Student: The target is the flagellar protein FliT, from a hydrothermal vent metagenome: MNAMARETQWQNIMQMTEQLRELSTQEDWQKMNEVSTQRQIKLEHFFASSVAESEVELVAEGIQKILHSDQILMQISQKQKQQISSEVQKISSGRQAVKAYGQFKNA

The starting nanobody, numbered sequentially along its chain, is: QVQLQESGGGLVQAGGSLRLSCAASGYTVSDLLNGWYRQAPGKEREFVAAILSNGQTLYADSVKGRFTISRDNAKNTVYLQMNSLKPEDTAVYYCAALDLRAPGGAYWGQGTQVTVSS

Predicted starting complex, target first:
Amino acid sequence: MNAMARETQWQNIMQMTEQLRELSTQEDWQKMNEVSTQRQIKLEHFFASSVAESEVELVAEGIQKILHSDQILMQISQKQKQQISSEVQKISSGRQAVKAYGQFKNA
Amino acid sequence: QVQLQESGGGLVQAGGSLRLSCAASGYTVSDLLNGWYRQAPGKEREFVAAILSNGQTLYADSVKGRFTISRDNAKNTVYLQMNSLKPEDTAVYYCAALDLRAPGGAYWGQGTQVTVSS
């Protein structure tokens, strides 16, 4: 796989990372789980090959952005889990949000 | 549950050396992308070094030739050897891990302070 194709693969991963942030503000947890799963598949494929010297700066910057973004998503998910747990104790509905959070956190 | 614990920070004179450790529990370090990041007062957190699951190492230009990241699978620990330290290296250093095979698998340690005096 050549450097041009790999740069495009990396850019797609970074676009998915941005999409996850947008989805979290829309509270679309089901779509977030789907996008997150697809991004992890693409990350696994990308790192199955060595990072070329010409790719190091791009990849290193991207890893930092992924870690930062996913930390924010984890904080948002914890806040939503706490709020959902309180509502479930009072009202016996809303299980889809808890299920999506559980899948995201346990992955 | 995954936990990362940094150690080895401290005060050191310019030109000196330190070795940071990141002990992991709840996962095997060889299965993850592991890295070190740092944050100086008033600045954004920045990349320092990473070691990929296949053993490949990556470095920020500002630390190439001075810092070495390594992994000891028997101790489930990732290290950052920092040589020829400069005052500009002063920061809180964080270890991080990314599980490439699981959604939401980003983990951070609590950080360790490194202070380099002139």

Tutor: Every structure and outcome here is a computed prediction, with no laboratory measurement behind it.

Student: Is the candidate with Leu52→Gly and Leu100→Met predicted to bind worse than the starting design?

Tutor: Yes, worse. Leu52 in CDR2 and Leu100 in CDR3 both rest against the target's Phe47. Glycine has no side chain to offer, and methionine keeps only the contact with target Leu43. Uncovering that aromatic ring probably costs hydrophobic burial, though either substitution could be responsible. The starting design remains the parent.

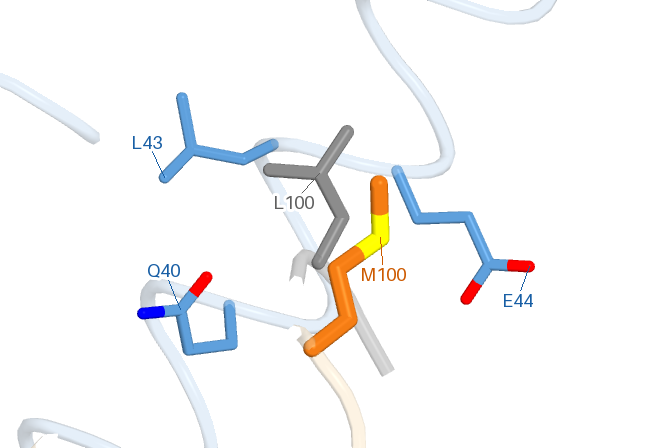
Leu100→Met near target Gln40, Leu43 and Glu44, with the old binder laid onto the new pose, the old side chain gray, the new one orange and target residues blue. Dashes in these pictures mark polar contacts in a single prediction; the description keeps to bonds found in a majority of the models.

Student: What's the predicted binding outcome of Gln56→Tyr with Tyr107→Leu?

Tutor: A large reduction. In the parent, Gln56 of CDR2 lies against Val51 in a target loop and hydrogen-bonds to its backbone, while Tyr107 of CDR3 hardly reaches the target. The candidate cannot be placed reliably, so there are no new contacts to interpret.

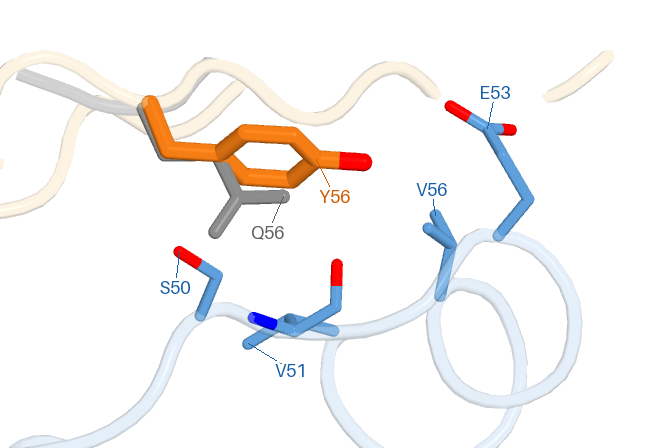
Gln56→Tyr near target Ser50, Val51, Glu53 and Val56, with the candidate laid onto the parent's pose.

Student: Could you estimate whether Leu98→Phe with Ala102→Ile strengthens, weakens or preserves binding?

Tutor: Weakens, by this estimate. Both are in CDR3. Phe98 meets the same target residues as leucine, Ile66 and Leu67, so its bulk adds no partner. Ile102 loses the backbone hydrogen bond that alanine makes with target Gln40. The larger side chains may shift the loop.

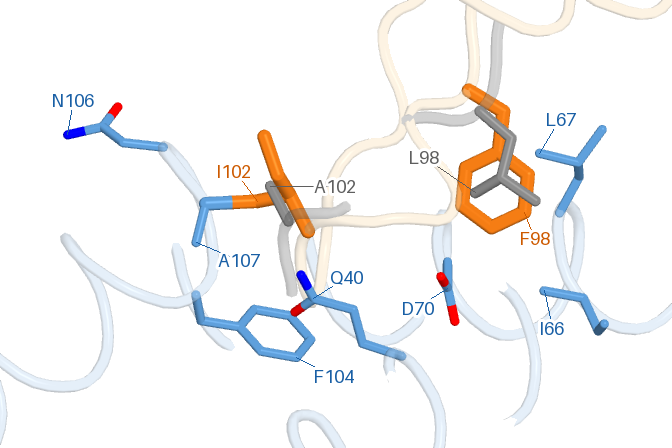
Leu98→Phe and Ala102→Ile near target Gln40, Ile66, Leu67 and Asp70.

Student: Is Gln56→Leu with Leu58→Phe worth pursuing for binding?

Tutor: No, it is predicted to bind far worse, with no dependable pose. Leucine cannot make Gln56's side-chain hydrogen bond, and a ring may fit poorly where Leu58, also in CDR2, nestles against target Val51 and Val56. Both explanations are conjecture.

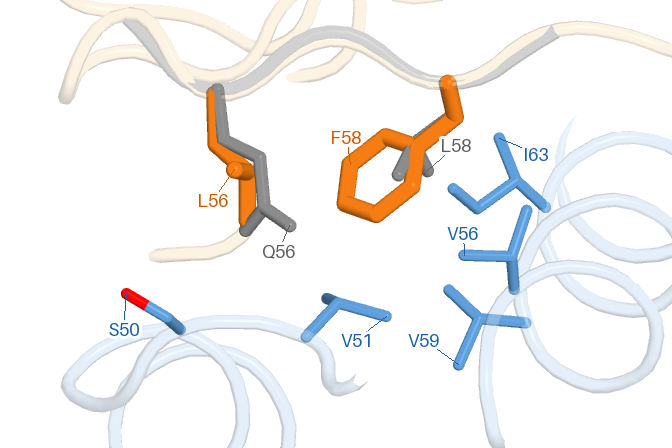
Gln56→Leu and Leu58→Phe near target Ser50, Val51 and Val56, with the candidate laid onto the parent's pose.

Student: Is the Arg101→His candidate expected to bind worse?

Tutor: No, better. Arg101 in CDR3 only grazes target Gln40 and Glu44, whereas histidine sits against Glu44 and hydrogen-bonds to it. The binder's Leu100 also gains a backbone hydrogen bond to Gln40. A compact polar ring seems better placed here than a long, flexible arginine, despite arginine's complementary charge. This becomes the parent.

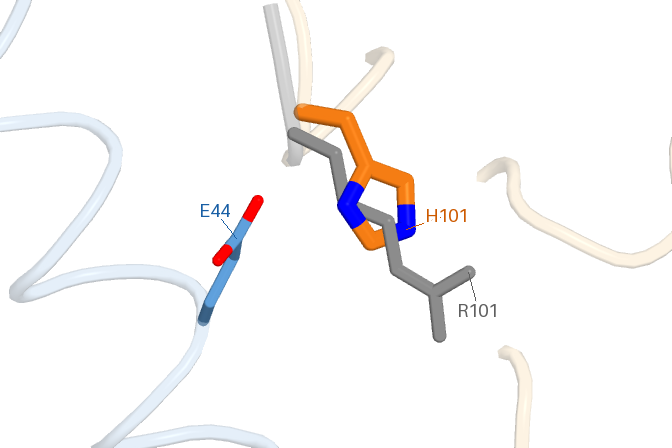
Arg101→His beside target Glu44.

Student: What's the computed binding outcome of Leu52→Tyr with Leu100→Thr?

Tutor: A large reduction, and the complex has no trustworthy arrangement. Again both leucines covering target Phe47 are replaced. Tyrosine is bulkier, and threonine is shorter and more polar, so either might spoil that hydrophobic fit.

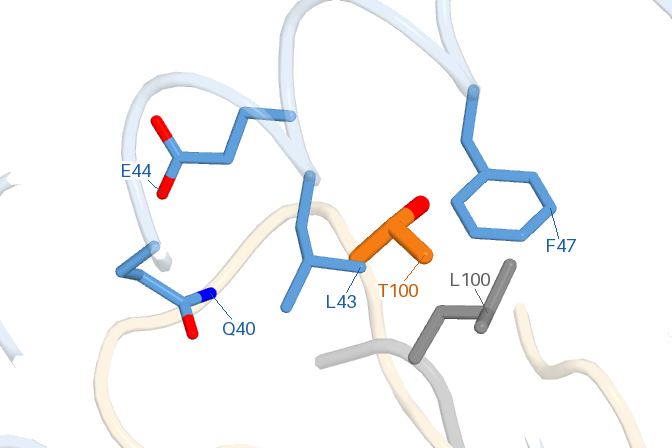
Leu100→Thr near target Gln40, Leu43, Glu44 and Phe47.

Student: By your best estimate, does Gln56→Phe with Ala102→Gly strengthen, weaken or preserve binding?

Tutor: Weakens it greatly, by this estimate. Phenylalanine cannot hydrogen-bond to the backbone of target Val51 as Gln56 does, and glycine may loosen CDR3 where Ala102's backbone bonds to target Gln40. The pose is too uncertain to check either idea.

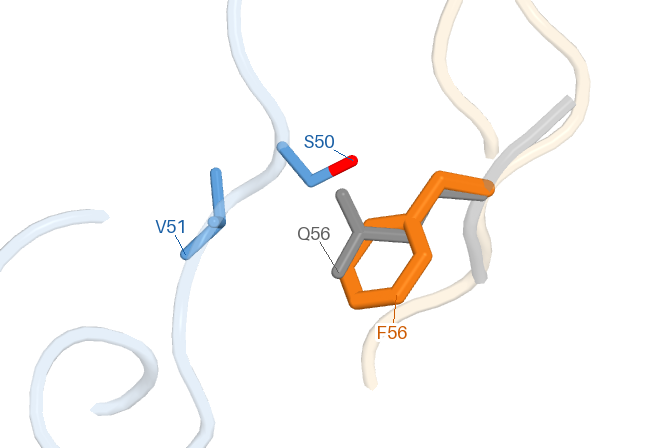
Gln56→Phe near target Ser50 and Val51, with the candidate laid onto the parent's pose.

Student: Is the candidate with Ala102→Thr and Gly104→Leu worth pursuing?

Tutor: Yes, it is predicted to bind better. Thr102 keeps the backbone bond to target Gln40. Gly104 in CDR3 is scarcely in contact, but leucine reaches target Asp70, Leu73 and Met74. Covering that partly hydrophobic patch plausibly outweighs the losses, which include the binder's Leu100 letting go of Phe47 and of its Gln40 bond. Both substitutions enter the parent.

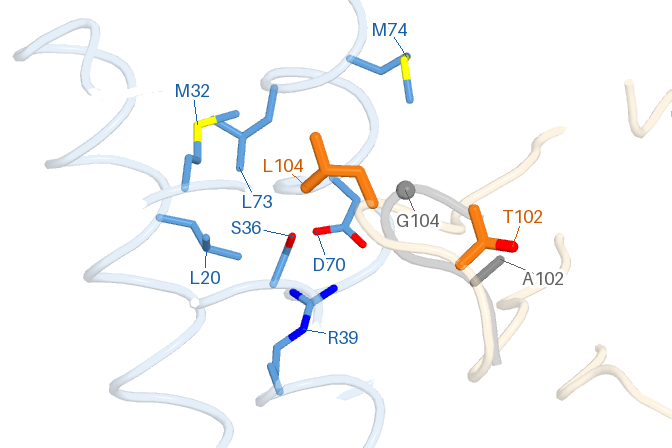
Ala102→Thr and Gly104→Leu near target Ser36, Arg39, Asp70, Leu73 and Met74.

Student: Is Pro103→Phe with Leu104→Gly modelled to bind worse?

Tutor: No, better. Pro103 in CDR3 only skims the surface, while phenylalanine settles among target Ser36, Arg39, Gln40, Asp70, Leu73 and Met74. It appears to take over Leu104's patch and bridge two helices, with glycine perhaps leaving it room. The binder's Leu100 regains Phe47 and the Gln40 bond, although it loses Glu44 and the binder's Trp108 loses Gln71. This is the new parent.

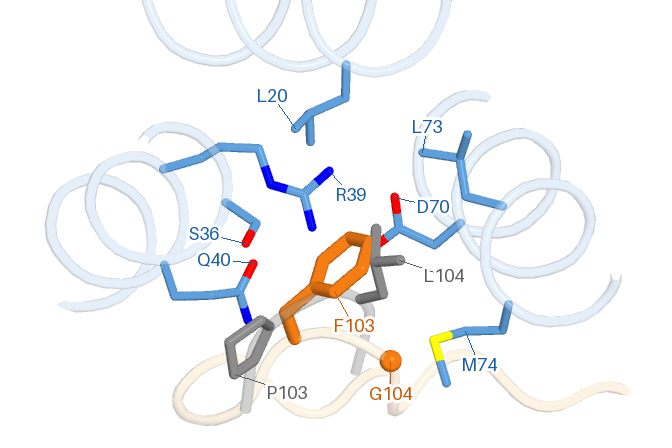
Pro103→Phe and Leu104→Gly near target Ser36, Arg39, Gln40, Asp70, Leu73 and Met74.

Student: What does Gly104→Tyr do to predicted binding?

Tutor: It reduces it. Glycine only brushes target Met74, while tyrosine contacts Met32, Leu73, Met74 and Ser77. But the binder's Phe103 loses Met74, suggesting that the two rings compete for one patch. Leucine at 104 belongs to an improved candidate when 103 is proline, so the room here probably depends on the neighbor.

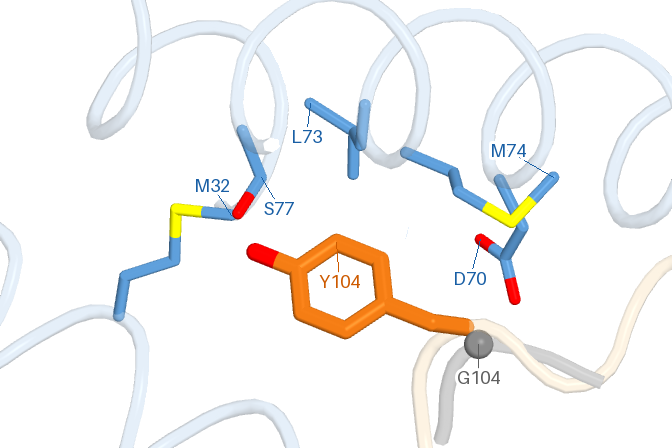
Gly104→Tyr near target Met32, Leu73, Met74 and Ser77.

Student: Would you estimate that Ala97→Val with Leu98→Met strengthens, weakens or preserves binding?

Tutor: Weakens, by this estimate. Position 97, at the base of CDR3, stays at the fringe of target Leu67. Met98 keeps target Ile66 and Leu67 and adds Ile63, so the contacts don't explain the decline.

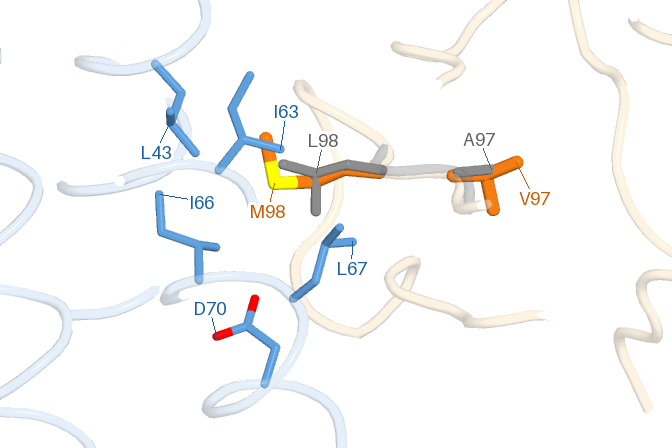
Ala97→Val and Leu98→Met near target Ile63, Ile66 and Leu67.

Student: Is Leu52→Ile with Phe103→Pro worth pursuing for binding?

Tutor: No, it is expected to bind far worse. Ile52 still meets target Phe47, but proline retains only Ser36 and Gln40, giving up Arg39, Asp70, Leu73 and Met74. Losing the ring between the helices is the likelier cause, though isoleucine's different branching may contribute.

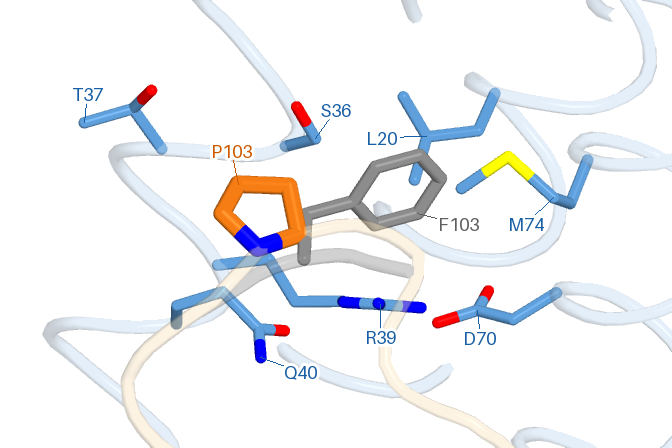
Phe103→Pro near target Ser36, Arg39, Gln40, Asp70 and Met74.

Student: Is the candidate with Leu33→Trp and Gln56→Ser predicted to bind worse?

Tutor: No, about equally. In CDR1, Trp33 keeps leucine's contacts with target Phe47 and Ile63 and adds Val59 and Ala60. Ser56 has no lasting contact, so the hold on target Ser50 and Val51 goes. A gain may offset a loss, or neither may matter much. Gln56's hydrogen bond is therefore dispensable in this combination. The parent stays.

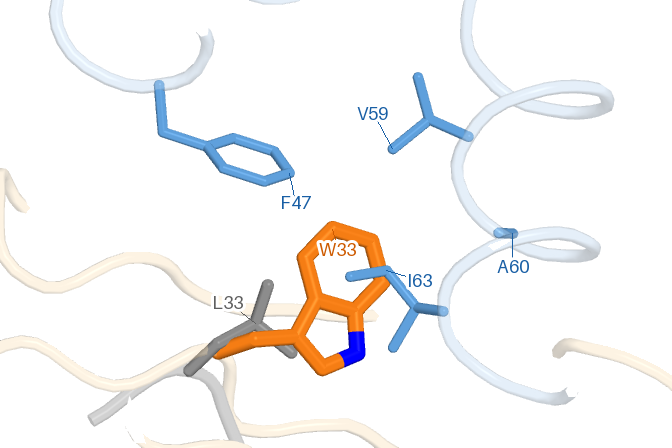
Leu33→Trp near target Phe47, Val59, Ala60 and Ile63.

Student: What's the expected binding outcome of Tyr107→Thr?

Tutor: A reduction. Both side chains are only marginally near target Leu67, yet the binder's Thr102 loses its backbone bond to target Gln40. Tyrosine may help indirectly, by supporting the shape of CDR3.

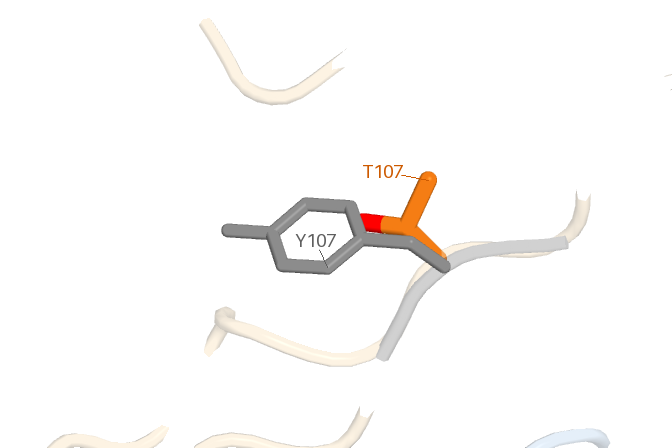
Tyr107→Thr, with no target residue close enough to be drawn.

Student: What is your estimate for Leu33→Phe with His101→Tyr: stronger, weaker or preserved binding?

Tutor: Weaker, by this estimate. Phe33 keeps target Ile63 but loses Phe47, and Tyr101 lacks histidine's hydrogen bond to Glu44. The binder's Leu32 picks up Phe47, but Leu100 leaves it, and Asp99 and Thr102 lose their backbone bonds to Gln40. CDR3 seems to be displaced, though neither substitution can be singled out.

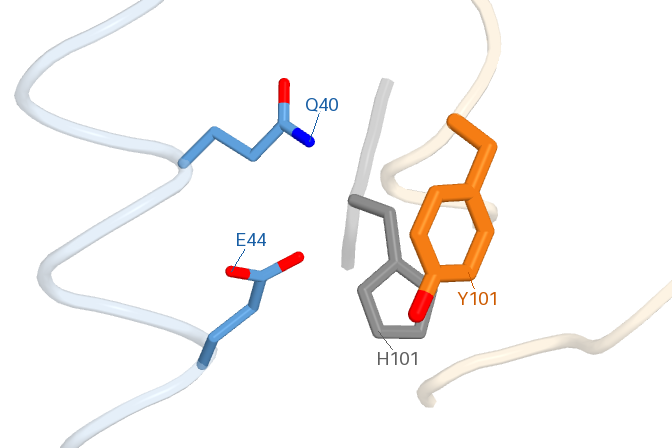
His101→Tyr near target Gln40 and Glu44.

Student: Is Ala106→Tyr worth pursuing for binding?

Tutor: No, it is predicted to bind far worse. Ala106 in CDR3 tucks against target Leu67. Tyrosine instead meets Asp70, Gln71 and Met74, and the binder's Thr102 loses its Gln40 bond. The ring is probably too large for alanine's spot and pushes the loop out of position.

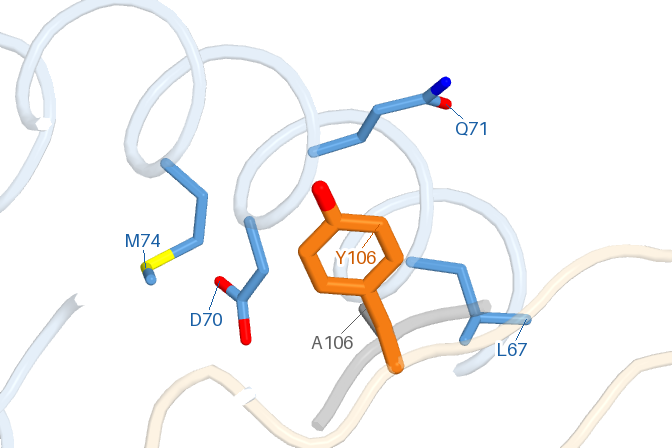
Ala106→Tyr near target Leu67, Asp70, Gln71 and Met74.

Student: Which design is best overall?

Tutor: The one carrying Arg101→His, Ala102→Thr and Pro103→Phe, with position 104 back at glycine. It has a confidently modelled interface and is predicted to bind far better than the start: QVQLQESGGGLVQAGGSLRLSCAASGYTVSDLLNGWYRQAPGKEREFVAAILSNGQTLYADSVKGRFTISRDNAKNTVYLQMNSLKPEDTAVYYCAALDLHTFGGAYWGQGTQVTVSS

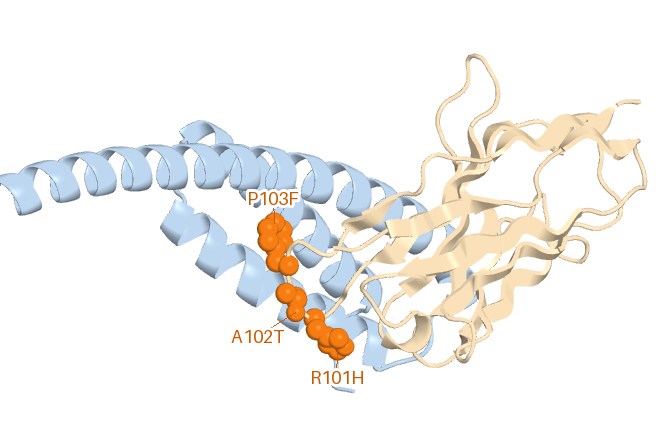
The final complex, with the target pale blue, the binder pale orange and the side chains that differ from the start as orange spheres.

Student: What does this target want from a binder?

Tutor: The predictions favor hydrophobic cover on its helices, with well-placed hydrogen bonds alongside. In CDR3, that means an aromatic ring at 103 between target Arg39 and Met74, histidine at 101 to bond with Glu44, and a loop shape that presents the backbone of 99, 100 and 102 to Gln40.

The binder's leucines at 33, 52 and 100 surround target Phe47, Leu98 covers Ile66 and Leu67, and Gln56 and Leu58 hold the region around Val51. These are sensible to keep, though they change only in paired substitutions, and Trp33 with Ser56 is tolerated. Framework Tyr37 and Trp108 also cover target Leu67, and the binder's Lys64 forms a salt bridge with target Glu53.

The predictions favor keeping Tyr107, a small residue at 106 and glycine beside Phe103. They argue against uncovering target Phe47 and, less certainly, against large hydrophobic or aromatic residues at 56. Above all, they disfavor bulk that gains contacts of its own while disturbing those CDR3 already makes.